The starting design was a 115-residue nanobody, modelled against a helix and the neighbouring loops of a bacterial L-ribulose-5-phosphate 4-epimerase. Every complex described here was computed, so the structures and binding outcomes are predictions rather than measurements.

Target sequence: MLCWEKSSTFCVQSIDIDPIPCYGTTHADYFYGEIPCVRCLTKEEINSAYEENTGHLIVSEFKRMKKDVMAVPAVLCKNHGPFSWGKDAKEAIHNAVVLEEVAKMAYRTELIHPQVAPAPQELQDKHYFRKHGANAYYGQN

Starting nanobody: QLQLVESGGGLVQAGGSMRLSCAASRNYRIKWAGWHRQAPGKQRELVAKIHYDLPIYADSVKGRFTISRDNTKNTVYLQMNSLKVEDTAVYYCAAIPIGGRELYWGQGTQVTVSS

Predicted starting complex, target first:
């Protein structure tokens, strides 16, 4: 059973936000690839069956994007803010902390070098697999 | 394709003020914007930039120029106060839209500061 965590973030919660590209090895250590941006939950989805509706949205959007929900246990939701998850509450909270730090680093990187490219895929793979092993990204390819 | 339309330039006396505007196409939202200037015979230089909500200024304009944005109008502003003759240049707006990495440029607007 996945444990969900709604977190406060450095990113603005009520306006459009870009996905967060992997610019460096701190990001790559925790998340395999770009942290996506998806539509926000509707008022009805938030006010009833909130965790179930969050799960449905994330699963459907990650399937559409061909992303593994456990390889990138984080998402930015337009007009609402970030969400993170894990196998238990402790992991979900940890992923929320990591998401906040990675978002701050990406923000600063883009401020300084607005046309910076993401880290090379080979570097991303090396750092992610070192921490998570090959099985951690089933569905990424 | 992102279009940027600059306005607000012209002639102003030294010590005066002027506000430049850069309106972006309605179908795009801006994450990064900057104002650059190019004086005759000089290279184009960045004078101010803003990423989401954080502005940064060149030393030569700190305390005199203010960059800001109005997301509801999709417009970036440069407020220029205490203008000096050396601020005379063509001012260009540049921006990167949400969802992209390409820098787009306006056509430029002339600012002339007379003594």
């Amino acid at each position: 059973m996945l444990c969900w965590e709604k977190s406060s973030t450095f990113c603005v919660q009520s306006i459009d936000i870009d996905p967060i590209p992997c610019y460096g090895t701190t990001h790559a250590d925790y998340f395999y690839g770009e942290i996506p941006c998806v539509r926000c939950l509707t008022k009805e989805e938030i006010n009833s069956a909130y965790e179930e509706n969050t799960g449905h949205l994330i699963v459907s959007e990650f399937k559409r994007m061909k992303k593994d929900v456990m390889a990138v246990p984080a998402v930015l939701c337009k007009n609402h803010g970030p969400f993170s998850w894990g196998k238990d509450a402790k992991e979900a909270i940890h992923n929320a902390v990591v998401l906040e730090e990675v978002a701050k680093m990406a923000y600063r990187t883009e401020l300084i070098h607005p046309q910076v490219a993401p880290a090379p895929q080979e570097l991303q793979d090396k750092h992610y697999f070192r921490k998570h092993g090959a099985n951690a990204y089933y569905g990424q390819n | 394709q992102l279009q940027l339309v600059e306005s607000g330039g012209g002639l102003v006396q030294a010590g005066g003020s002027m506000r430049l505007s850069c309106a972006a196409s309605r179908n795009y939202r801006i994450k990064w914007a900057g104002w650059h200037r190019q004086a005759p015979g000089k290279q184009r230089e960045l004078v101010a930039k803003i990423h989401y909500d954080l502005p940064i200024y060149a030393d030569s304009v700190k305390g005199r120029f203010t960059i800001s944005r109005d997301n509801t109008k999709n417009t970036v502003y440069l407020q220029m106060n205490s203008l000096k003759v050396e601020d005379t240049a063509v001012y260009y707006c540049a921006a990167i839209p949400i969802g992209g990495r390409e820098l787009y440029w306006g056509q430029g607007t002339q600012v002339t500061v007379s003594s």

Residues are numbered sequentially along each chain, without an antibody numbering scheme. The nanobody's CDR2 covered the helix, with H51, Y52, L54 and I56 lying over a patch formed by target Y107, E110 and L111, while K49 and D53 added hydrogen bonds. Just past the helix, W32 of CDR1 and I96 of CDR3 rested on target P114, and binder R101 hydrogen bonded to target Q115 and V116. On another loop, target D16 and D18 formed salt bridges with binder R29 and K31, respectively. This design was the first reference, the best so far against which each swap was judged.

Compared with the reference, L103N was predicted to bind more weakly. L103, in CDR3, only grazed target Q115, and the asparagine design could not be placed on the target with confidence. So faint a contact explains little, though a small polar side chain may support the binder's own loop less well than leucine.

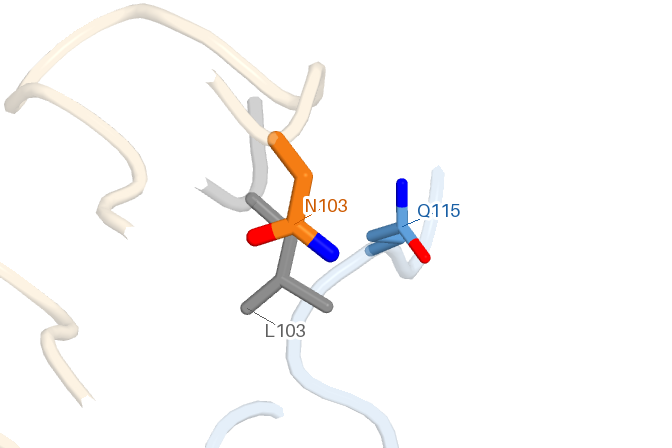
The L103N swap beside target Q115, with the old side chain in gray, the new one in orange and the target in blue. Here and below, any dashes link polar atoms that lie close in one sampled model; the text goes by what most predictions agree on, which may be fewer bonds.

With H51K, the binder's engagement with the target was expected to be impaired. H51 sat at the heart of the CDR2 patch, pressed against target Y107, E110 and L111 and hydrogen bonded to Y107 and E110. The lysine version gave no reliable pose. A flexible, charged chain is probably a poor substitute for a compact ring that can pack and hydrogen bond at once.

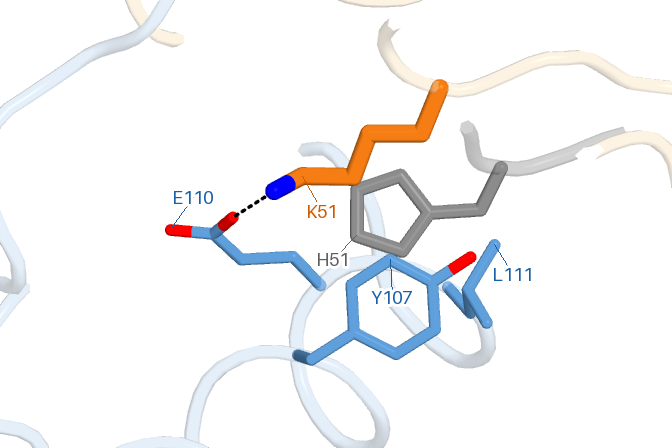
The H51K swap with target Y107, E110 and L111.

Swapping in I96F made for a weaker binder in the predictions. The CDR3 isoleucine had leaned on the ring of target P114, whereas the phenylalanine design found no convincing position. Both side chains are hydrophobic, which suggests that the trouble lay in the size or shape of the aromatic ring.

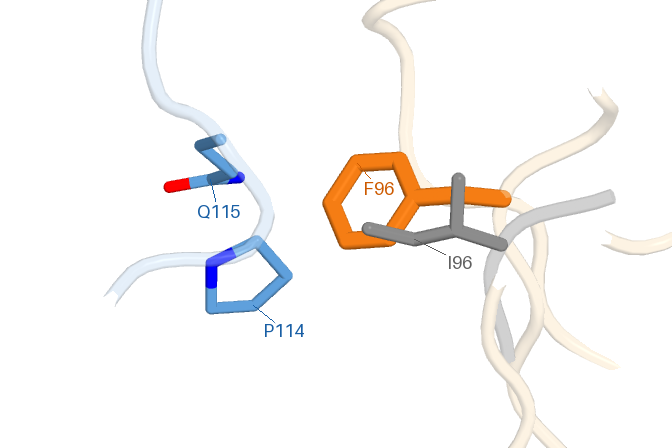
The I96F swap near target P114 and Q115.

R101I was predicted to weaken binding. In CDR3, R101 had hydrogen bonded to target Q115 through its backbone and to the backbone of target V116 through its side chain. With isoleucine, the arrangement of the complex became uncertain. Its side chain cannot donate a hydrogen bond, and its branching close to the main chain may also sit badly in this loop.

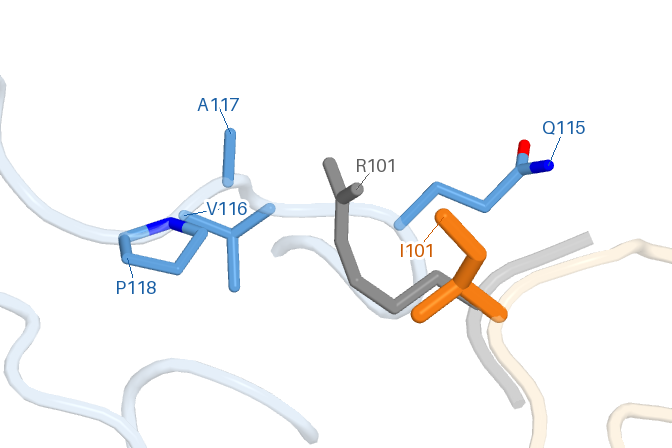
The R101I swap alongside target Q115, V116, A117 and P118.

Set against the reference, L103F came out about equivalent in predicted binding, and leucine stayed. The original residue had only brushed target Q115, and the new design's pose was too uncertain to read contacts from. Taken with the asparagine result, this hints that hydrophobic bulk is useful at this CDR3 position.

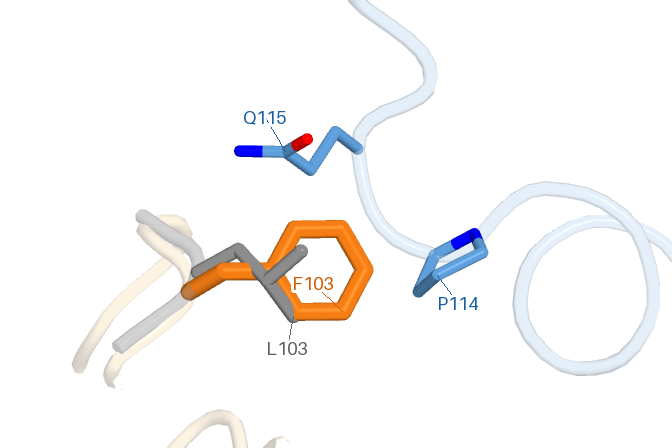
The L103F swap near target P114 and Q115.

When the binder took on R101K, its modelled engagement was enhanced. Lysine kept the backbone hydrogen bond to target Q115 but gave up arginine's bond to V116. Elsewhere, binder W32 and K49 gained packing against target L111, and K49 gained a hydrogen bond to the backbone of target I112. Binder D53 and the backbone of H51 each lost a hydrogen bond to target Y107.

Lysine keeps the positive charge on a smaller tip, and it may have let the nanobody settle more closely around the end of the helix. The R101K design became the reference.

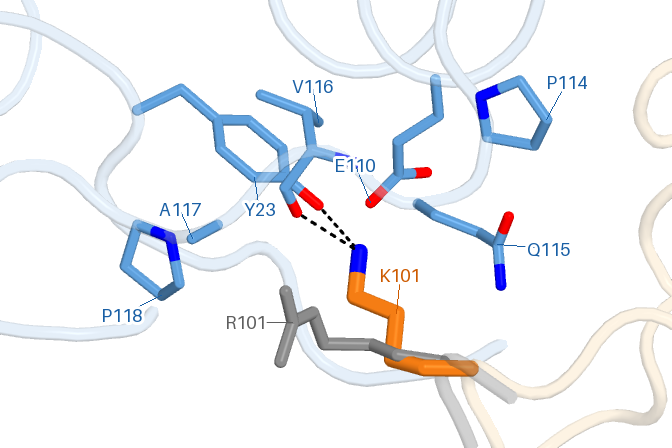
The R101K swap among target Y23, E110 and the stretch from P114 to P118.

Putting K101V into that reference left a far weaker predicted binder. The lysine's backbone had bonded to target Q115, and the valine design could not be positioned reliably. Valine has the same backbone groups, so that bond alone does not explain the drop. Since isoleucine also fared poorly, the position seems to prefer a long, positively charged side chain to a branched hydrophobic one.

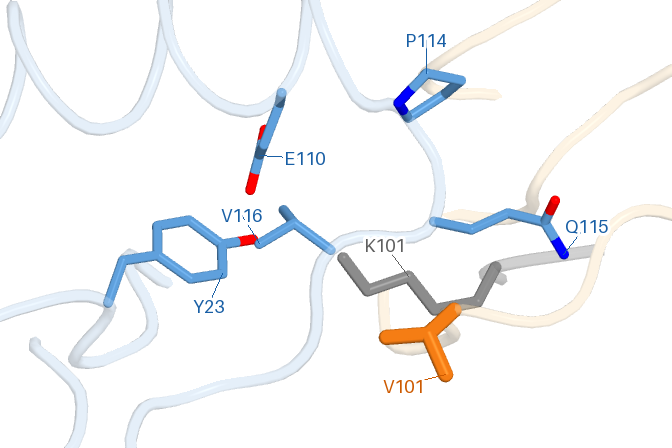
The K101V swap with target Y23, E110, P114, Q115 and V116.

In the calculations, L103V weakened binding. Leucine again made only glancing contact with target Q115, and no trustworthy pose emerged for valine. The contacts offer no clear cause, but size fits the pattern in this part of CDR3: phenylalanine was tolerated, while the smaller asparagine and valine both lost ground.

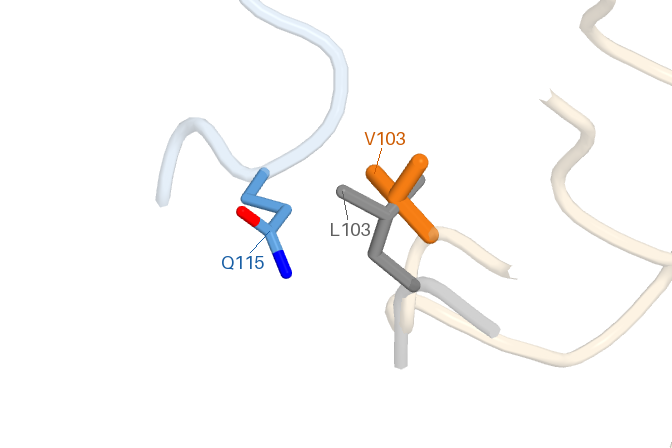
The L103V swap beside target Q115.

Relative to the reference, I56M was predicted to bind more strongly. Isoleucine at this CDR2 position had touched target L111, and methionine held that contact while also reaching I112. Its longer, unbranched chain probably covers these adjacent hydrophobic residues more fully. The swap joined R101K in the new reference.

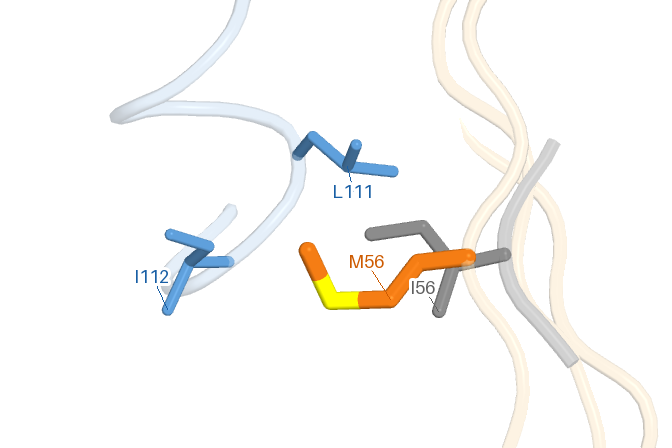
The I56M swap against target L111 and I112.

With W32I, engagement was expected to be severely impaired. In the reference, this CDR1 tryptophan spanned target L111 and P114 and hydrogen bonded to the backbone of L111. The isoleucine design had no well-defined placement. Isoleucine is hydrophobic too, but it lacks both the broad ring and the NH donor, and either loss could have mattered.

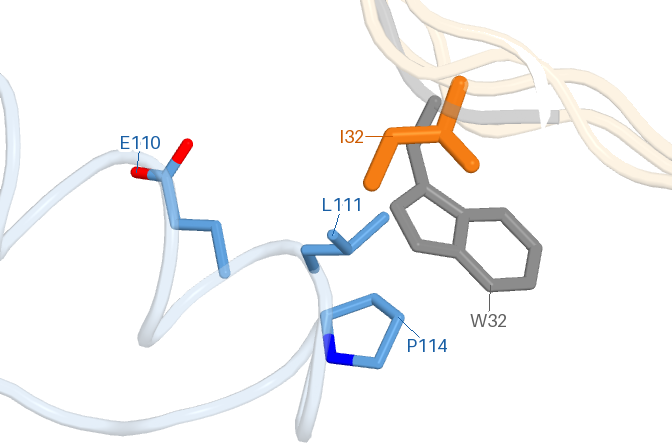
The W32I swap with target E110, L111 and P114.

Swapping in K49E produced a much weaker binder in the models. K49, in CDR2, had lain against target L111 and donated a hydrogen bond to the backbone of I112, while the glutamate design yielded no dependable complex. The end of a helix exposes backbone carbonyl oxygens, which suit a positive donor such as lysine. A shorter, negative side chain would probably be unwelcome there.

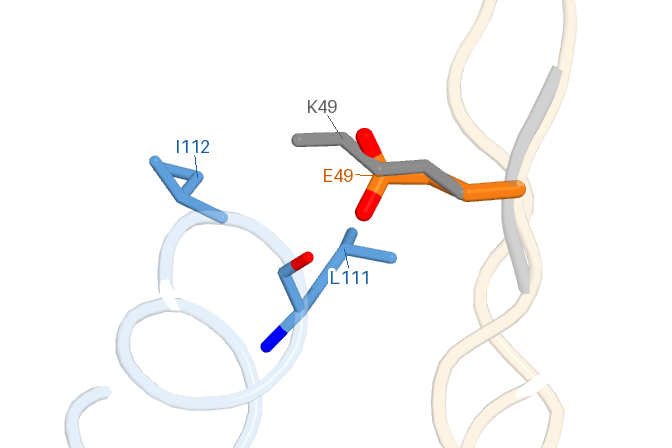
The K49E variant laid onto the earlier design's pose, beside target L111 and I112.

H51K, now made alongside R101K and I56M, was predicted to weaken binding sharply. The CDR2 histidine no longer hydrogen bonded to target Y107, but it still nestled against Y107, E110 and L111 and bonded to E110. Lysine once more left the pose unresolved. A positive charge near a glutamate looks attractive on paper, yet both results suggest that the fit of the ring mattered more.

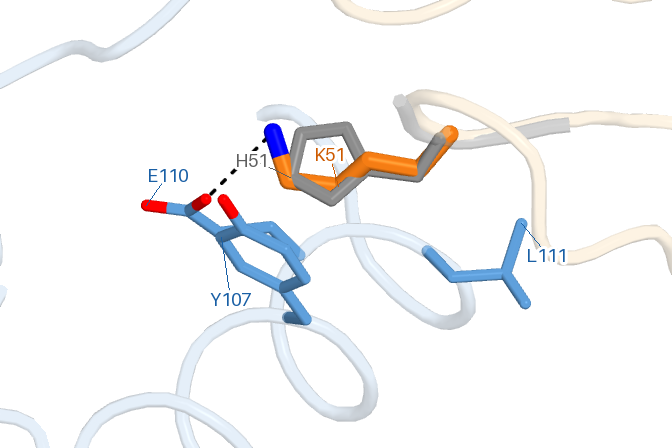
The H51K swap amid target Y107, E110 and L111.

Against the reference, P55T came out stronger in predicted binding. Proline and threonine both only skimmed target L111, so direct contacts do not explain the gain. Position 55 lies between L54 and M56 in CDR2, and removing proline's backbone constraint may have helped those neighbours sit comfortably. The swap was carried forward with R101K and I56M as the reference.

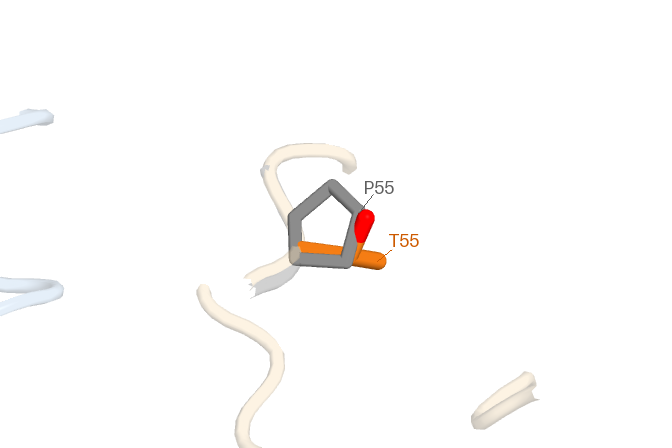
The P55T swap, with no target residue close enough to be drawn.

When this reference took on W32I, its computed engagement was impaired. This time the contacts could be read: the CDR1 isoleucine stayed on target P114 and touched E110, but lost tryptophan's packing and hydrogen bond with L111. Binder M56 also lost contact with target I112. The penalty was less severe than before, though the changes suggest that tryptophan helps seat the neighbouring CDR2 as well as making its own contacts.

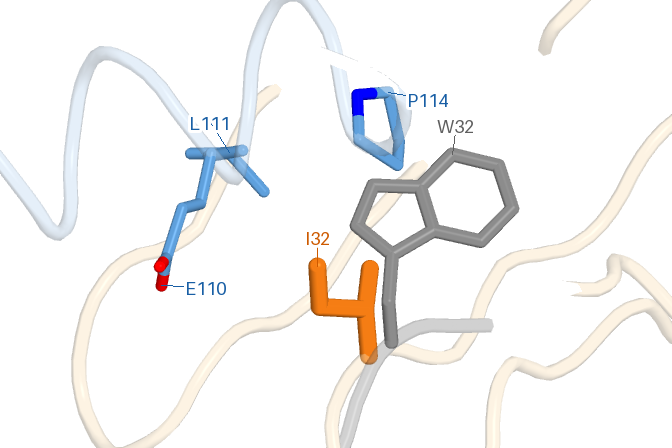
The W32I swap next to target E110, L111 and P114.

Swapping in L54K left a binder predicted to be weaker. In the reference, this CDR2 leucine lay against target Y107 and R108, whereas lysine contacted target F10 instead. Leucine suits the aromatic ring and the carbon stretch of the arginine, and a positive charge may have been pushed away by R108. The reference kept its leucine.

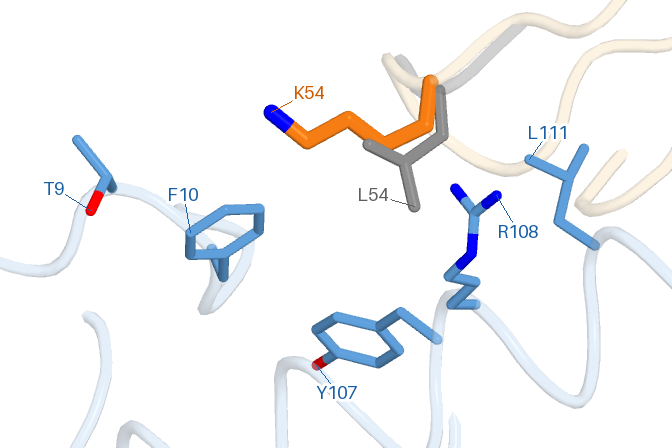
The L54K swap with target T9, F10, Y107, R108 and L111.

The best design overall combined P55T, I56M and R101K. It was predicted to bind far better than the start, and its interface was modelled with confidence.

Final nanobody: QLQLVESGGGLVQAGGSMRLSCAASRNYRIKWAGWHRQAPGKQRELVAKIHYDLTMYADSVKGRFTISRDNTKNTVYLQMNSLKVEDTAVYYCAAIPIGGKELYWGQGTQVTVSS

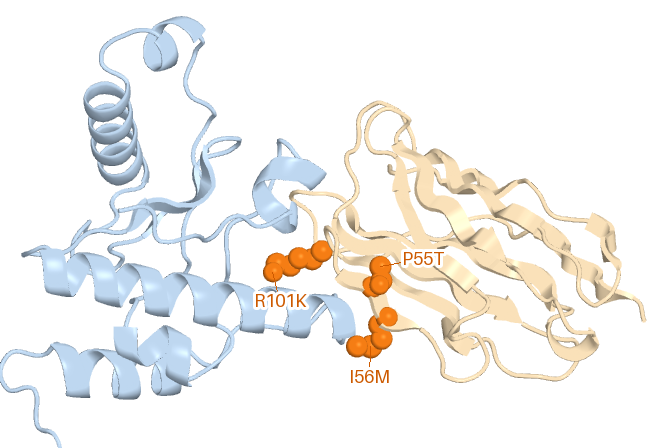
The whole final complex, with the target in pale blue, the binder in pale orange and the side chains changed by P55T, I56M and R101K as orange spheres.

The predictions favor a binder that closely covers the target from Y107 to Q115, pairing hydrophobic packing with hydrogen bonds to the backbone at the end of the helix. On the binder, that means tryptophan at 32 across target L111 and P114, lysine at 49 for the backbone of I112, and histidine at 51 against Y107, E110 and L111. Around this core they favor leucine at 54, methionine's reach at 56, isoleucine at 96 and lysine at 101. Threonine at 55 and a large hydrophobic residue at 103 are also preferred, despite hardly meeting the target.

The final model also engaged the target's Q13 to D18 stretch through binder K31, Y52, I98, G99 and framework residue R69, including a salt bridge from K31 to D18, though no swap tested those positions. The changes to avoid, going by the predictions, are trading the ring at 32 for isoleucine, reversing the charge at 49, putting lysine at 51 or 54, adding aromatic bulk at 96, using a branched hydrophobic residue at 101 and shrinking the side chain at 103.